# Sequence changes in a minibinder against a DUF7793 domain-containing protein

The target is a DUF7793 domain-containing protein from Flavobacteriaceae.

Target sequence: MSKMIGFNNAMFWTDEANILYCEFNNDDAGAKLELSLLKSYIAAIIKLCNGKAMPFIIDLKGARGTFSIAAAKYLASNPELEKLKISESYISNTIGTKLLIGFYKRLYDPITPFGVFKDIAAAKKHSLAIKNNLYESN

Starting minibinder sequence: MSKLLKELKDALKELAKELGGDKPPSEAKKKEIMKLLKSIAKDDDKKDIIYTIYDPLKIIIEGKDGVTREKAFEFIEIVIDTLKKDDEQ

Modelled complex:
């Protein structure tokens, strides 16, 4: 059974394959995700994962703007979230968001396996491939 | 606009050379890059990308948050390549 938690500019949910989806939408190029709102998003994600580690799909196709550096650092260093993220599949088709992802992953979170994809089908394939590899490991 | 974008790419290339050397990168070069970003942001076609990457670039250029010279160099090369590809479209 899927669960979903929504905000004005974000939606979070899980599916029957236990993939955590994050969808961000806003139409303000001047928008900046601040730490206080990010904390609310992380709380929602942790609740949805319910102690189960899963692949994350982060859909940025509808996202404009950026994040504060404080928010990025908090996201990367959150120990509860670290236990829950086994991979990150970003969906992005703008140059700005691709550069933001590159900055974030290189400077703050170089460890979590990740990819950047044009569409959800490719992102889901990557997520499931990583999940299957973990099942084969002992 | 093409001229300003070329100036930015050239300034970033010079900063990358400095980051590969032994001396600290010049403060004048850092200021030049930030000034070019503000000038390019006046163009509606490029405003979104500049606003998106302004703070990240400032962190990299200023060497904040434990950014090593190697990581700064790598990210600056990525920005140069990305801006070049955007120009070709």
């Amino acid at each position: 059974m899927s669960k979903m938690i929504g905000f004005n500019n974000a939606m979070f949910w899980t599916d029957e394959a236990n993939i955590l989806y994050c969808e961000f939408n806003n139409d303000d190029a001047g928008a900046k995700l601040e730490l206080s709102l990010l904390k609310s998003y992380i709380a929602a994600i942790i609740k949805l994962c319910n102690g189960k580690a899963m692949p994350f799909i982060i859909d940025l196709k509808g996202a404009r703007g950026t994040f504060s550096i404080a928010a990025a650092k908090y996201l990367a260093s959150n120990p509860e979230l670290e236990k829950l993220k086994i991979s990150e599949s970003y969906i992005s088709n703008t140059i700005g968001t691709k550069l933001l992802i590159g900055f974030y992953k290189r400077l703050y979170d170089p460890i979590t396996p990740f990819g950047v994809f044009k569409d959800i089908a490719a992102a889901k394939k990557h997520s499931l491939a990583i999940k299957n590899n973990l099942y084969e490991s002992n | 606009m093409s001229k300003l974008l070329k100036e930015l790419k050239d300034a970033l290339k010079e900063l990358a050379k400095e980051l590969g050397g032994d001396k600290p990168p010049s403060e004048a070069k850092k200021k030049e890059i930030m000034k070019l970003l503000k000038s390019i942001a006046k163009d509606d076609d490029k405003k979104d990308i500049i606003y998106t990457i302004y703070d990240p670039l400032k962190i990299i250029i200023e060497g904040k948050d434990g950014v090593t010279r190697e990581k700064a160099f790598e990210f600056i090369e990525i920005v140069i390549d990305t801006l070049k590809k955007d120009d070709e479209q």

Binding has not been measured, and all structures and effects described here are computational predictions.

## Design 1: L5D and T52I

Combining L5D in binder helix 1 with T52I in helix 3 leaves predicted binding essentially unchanged. Position 5 has no lasting contact with the target as either residue. Isoleucine at 52 still lies against target G96 and L100, but the backbone hydrogen bond to target T66 disappears. Elsewhere, binder E74 gains a salt bridge with target R106, while binder I60 and D65 lose contact with target F103 and a hydrogen bond to target Y108, respectively. Gains and losses may cancel. The starting design remains the current lead.

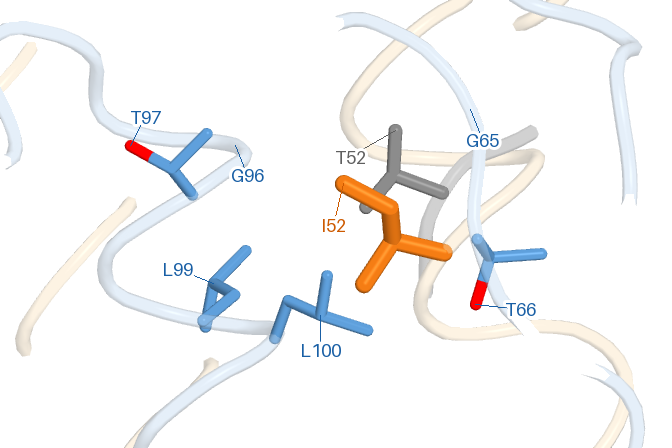
Binder change T52I, with the old side chain in gray, the new one in orange, and target G65, T66, G96, T97, L99 and L100 in blue. Here and below, any dashes link polar atoms that lie close in one sampled model; the discussion ignores those that don't recur across predictions.

## Design 2: D48E

The predicted effect of D48E, in helix 3, is positive. Both acids form a salt bridge with target R64, and glutamate also touches target A29. Its extra methylene group probably lets it reach that loop residue while keeping the charge pair. This design becomes the current lead.

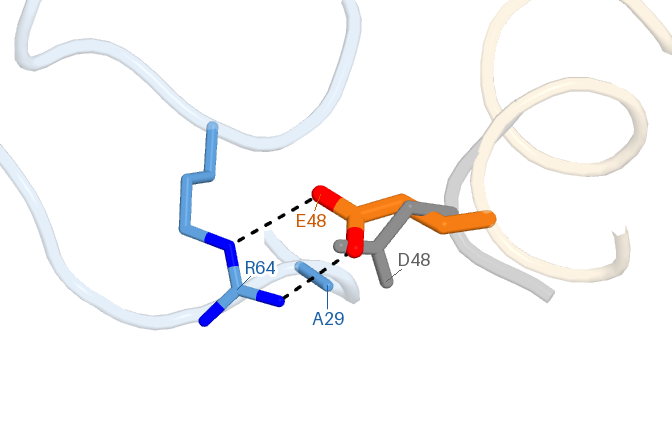
Binder change D48E beside target A29 and R64.

## Design 3: E74Y and T82W

With E74Y and T82W, both in helix 4, the modelled interface deteriorates sharply. In the current lead, binder E74 has no stable target contact, whereas T82 rests against target I95 and L99. The changed binder cannot be placed reliably, so its contacts are unknown. Tryptophan may be too bulky for this site, although the two changes are not separated. Neither is kept.

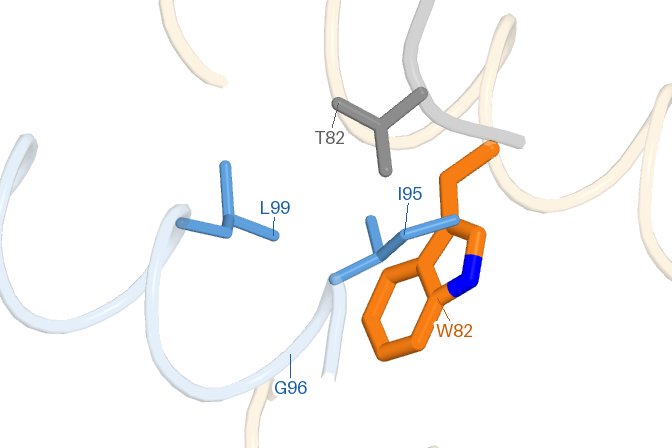
Binder change T82W near target I95, G96 and L99.

## Design 4: P56S and G63P

P56S in helix 3 and G63P in the following loop are together expected to reduce affinity greatly. Binder P56 normally meets target I69 and F103, and binder G63 has no persistent partner. No dependable bound arrangement emerges for this design. Serine could remove a useful nonpolar surface, or proline could strain a loop that needs glycine's flexibility. The current lead stands.

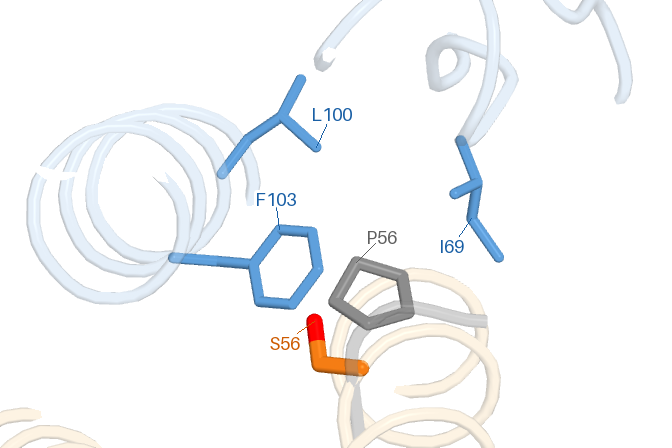
Binder change P56S with target I69, L100 and F103.

## Design 5: T52S

Predicted binding is weaker with T52S alone. Threonine in this helix 3 position touches target G96 and L100 and makes a backbone hydrogen bond to target T66. Serine keeps only the G96 contact. Binder P56 now reaches target L100, but binder E48 and I49 part from target A29 and I95, and binder Y51 loses its hydrogen bond to the backbone of target G30. The threonine methyl group thus appears to help seat the helix, and T52 stays.

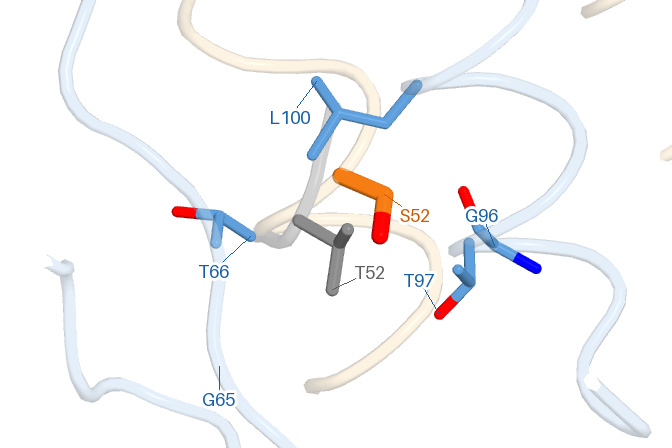
Binder change T52S among target G65, T66, G96, T97 and L100.

## Design 6: I53L and K71Q

I53L in helix 3, paired with K71Q in helix 4, has a negative predicted effect. Leucine contacts target L99 as isoleucine does, while glutamine loses the lysine's marginal contact with target R106. Binder P56 also separates from target I69. These small differences do not clearly explain the result. Both changes are dropped.

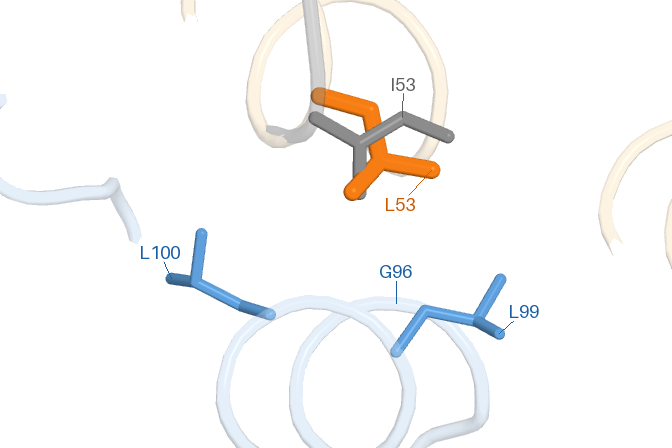
Binder change I53L next to target G96, L99 and L100.

## Design 7: I59V and I78F

When I59V in helix 3 accompanies I78F in helix 4, the modelled interface improves. Valine preserves the contact with target I69. At binder position 78, isoleucine touches only target R106, whereas phenylalanine extends across target K98, L99, G102 and R106. Glycine has no side chain, so G102 plausibly leaves a hollow in the target helix that suits a flat ring.

Binder E48 also gains a hydrogen bond to the backbone of target G65, and binder I49 reaches target L99, although binder Y51 and T52 lose their hydrogen bonds to the target loops. This design alone cannot divide the credit between the changes. Both pass into the current lead.

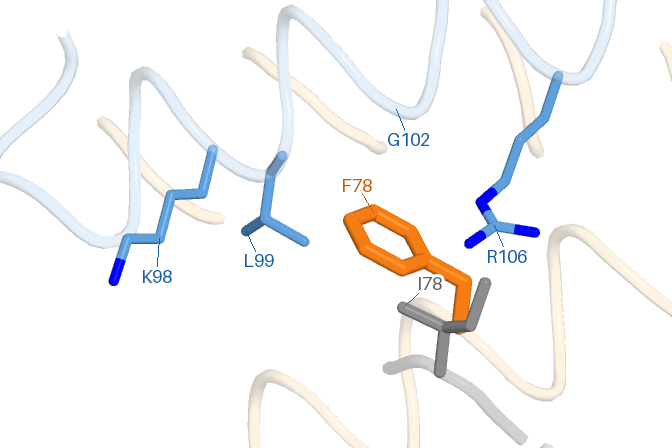
Binder change I78F with target K98, L99, G102 and R106.

## Design 8: E48D and F75Y

E48D in helix 3 and F75Y in helix 4 are jointly expected to enhance affinity. The restored aspartate keeps the salt bridge with target R64 but gives up contact with target A29 and the hydrogen bond to target G65. Tyrosine lies against target G102, F103 and L107, as phenylalanine does. Binder Y51 regains target A29, while binder I60 leaves target L107 and binder D65 loses its hydrogen bond to target Y108. The contacts do not account for the gain, and neither change is tested alone here. This design becomes the current lead.

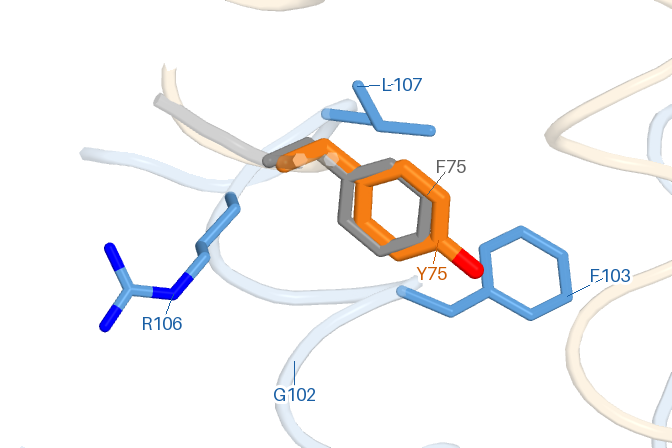
Binder change F75Y beside target G102, F103, R106 and L107.

## Design 9: F78V and D86R

With F78V and D86R in helix 4, predicted binding is much weaker. Valine still touches target R106 but no longer reaches target L99 or G102. Arginine at 86 contacts target I95 just as aspartate does. Loss of the ring is the likelier cause, though the charge reversal may contribute. Neither change is carried forward.

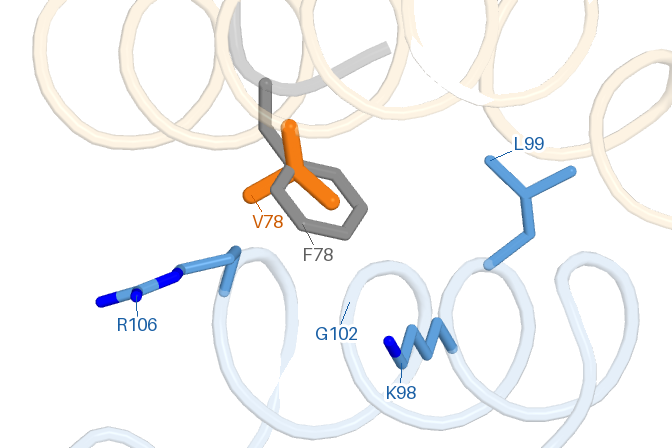
Binder change F78V near target K98, L99, G102 and R106.

## Design 10: F78I

On its own, the helix 4 reversion F78I has a strongly negative predicted effect. Isoleucine keeps target G102 and R106 and adds target F103, but loses target L99. Binder D55 and V59 separate from target I69, and the salt bridge from binder D65 to target K73 breaks. New bonds from binder D44 to target R64 evidently do not compensate. This design isolates the value of phenylalanine, whose ring may help position the whole binder. The current lead retains F78.

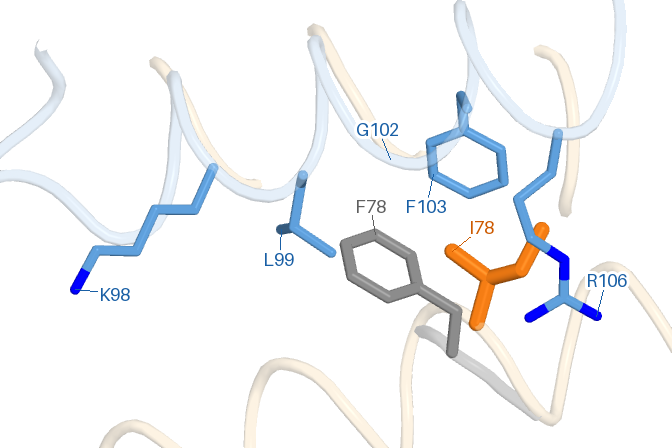
Binder change F78I with target K98, L99, G102, F103 and R106.

## Design 11: T52L and I53M

The adjacent helix 3 changes T52L and I53M make the modelled interface deteriorate markedly. In the current lead, binder T52 sits against target L99 and L100. Leucine keeps L100 but exchanges L99 for target G65, T66 and G96, while methionine preserves the contact of position 53 with target L99. Binder V59 and I60 gain target F103, yet binder I49 loses target L99 and binder Y75 loses target L107. The longer side chains may disturb how the helices sit. Both are discarded.

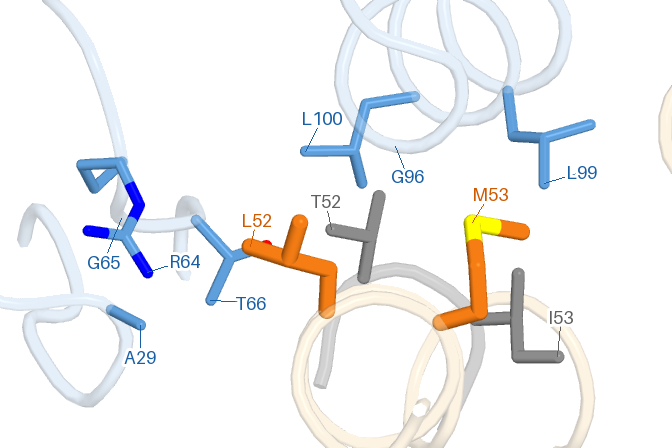
Binder changes T52L and I53M among target A29, R64, G65, T66, G96, L99 and L100.

## Design 12: T52V and L83H

T52V in helix 3 together with L83H in helix 4 is expected to reduce affinity substantially. Before the changes, binder T52 contacts target L99 and L100, and binder L83 only grazes target I95. Afterwards, the binder's placement is too uncertain to assign contacts. Valine removes threonine's hydroxyl and histidine replaces a hydrophobic residue with a polar one, and either could matter. The current lead is unchanged.

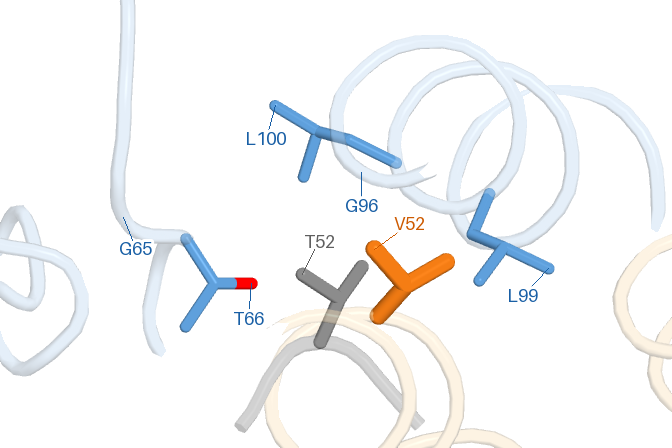
Binder change T52V, superimposed on the earlier design's pose, with target G65, T66, G96, L99 and L100.

## Design 13: D65A and D86I

The loop change D65A and the helix 4 change D86I give weaker predicted binding. Alanine cannot form the salt bridge with target K73 and merely brushes that residue. Isoleucine at 86 keeps the contact with target I95, but binder T82 loses its own. The missing charge pair is a plausible cause, although it is not isolated. Both aspartates stay.

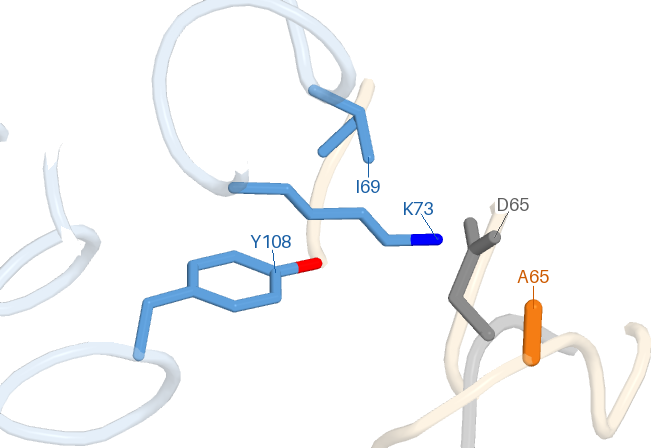
Binder change D65A near target I69, K73 and Y108.

## Design 14: T52I and F78I

For T52I in helix 3 combined with F78I in helix 4, the predicted effect is strongly negative. The binder shifts on the target. Its I52 adds target T66, G96 and F103 to the existing contacts, while its I78 trades target L99 for F103 and L107. As with F78I alone, contacts with target I69 and the salt bridge to target K73 are lost, so removing the ring may be explanation enough. Touching more residues need not mean a better fit. Neither change is adopted.

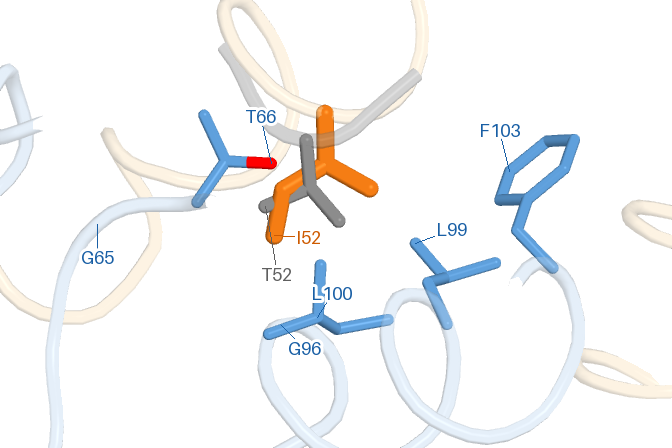
Binder change T52I with target G65, T66, G96, L99, L100 and F103.

## Design 15: G21A

G21A, in a binder loop, has a neutral predicted effect. Neither glycine nor alanine makes a lasting target contact, which is consistent with a position outside the interface. The current lead keeps G21.

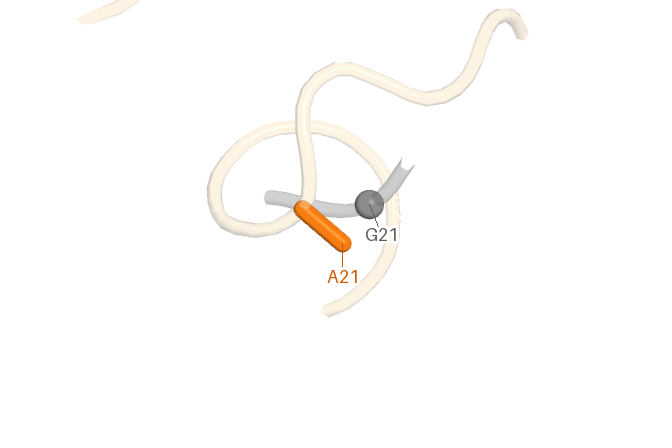
Binder change G21A, with no target residue near enough to be drawn.

## Design 16: D55N

After D55N in helix 3, predicted binding is far weaker. Asparagine still touches target I69 but loses the salt bridge with target K32. Because the two side chains are nearly the same size, the negative charge is probably what matters. D55 is retained.

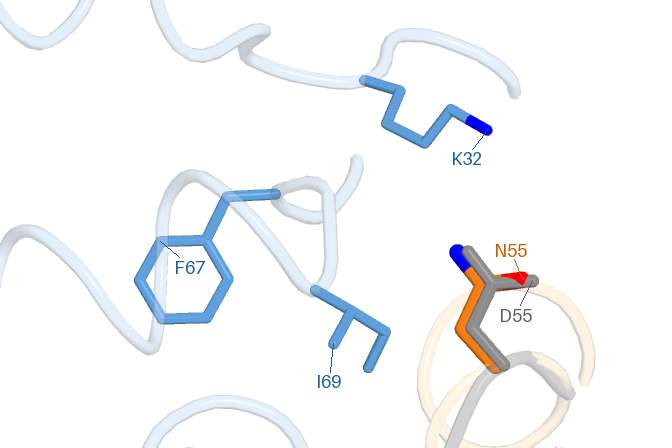
Binder change D55N beside target K32, F67 and I69.

## Final design

Design 8 is the best overall, with much stronger predicted binding than the starting minibinder and a confidently modelled interface. It differs from the start by I59V, F75Y and I78F, since position 48 returns to aspartate.

Final sequence: MSKLLKELKDALKELAKELGGDKPPSEAKKKEIMKLLKSIAKDDDKKDIIYTIYDPLKVIIEGKDGVTREKAFEYIEFVIDTLKKDDEQ

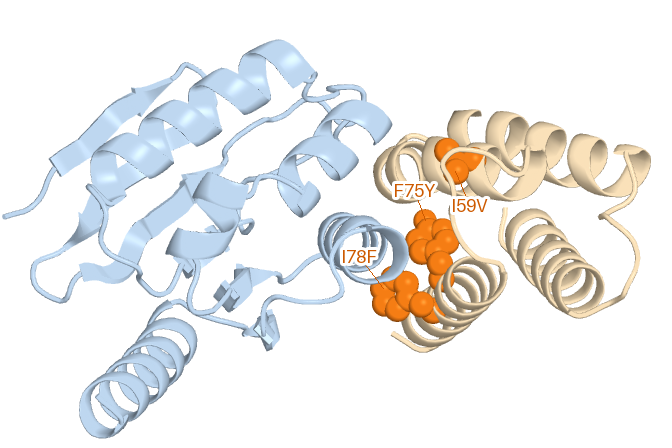
The whole final complex, with the target in pale blue, the binder in pale orange and the side chains that differ from the start as orange spheres.

## What the predictions favor

The predictions favor a binder whose helices 3 and 4 cover the largely hydrophobic target surface from I95 to Y108. The clearest preference is for phenylalanine at binder position 78, spanning target L99, G102 and R106. Binder Y75 lays another ring against target G102, F103 and L107, though the value of its hydroxyl is not isolated. Around these, binder I49, T52, I53 and T82 meet target L99, P56 meets target F103, and V59 meets target I69.

Acidic binder residues complement the surrounding basic ones. D55 pairs with target K32 and has the strongest support, D65 pairs with target K73, and either aspartate or glutamate at 48 pairs with target R64.

The predictions disfavor replacing binder F78 with a smaller branched residue, neutralizing D55 or trimming T52 to serine. Longer or bulkier residues at 52, 53 and 82, and removal of P56 or D65, also warrant caution, although that evidence comes only from paired changes and T52I is tolerated in one design.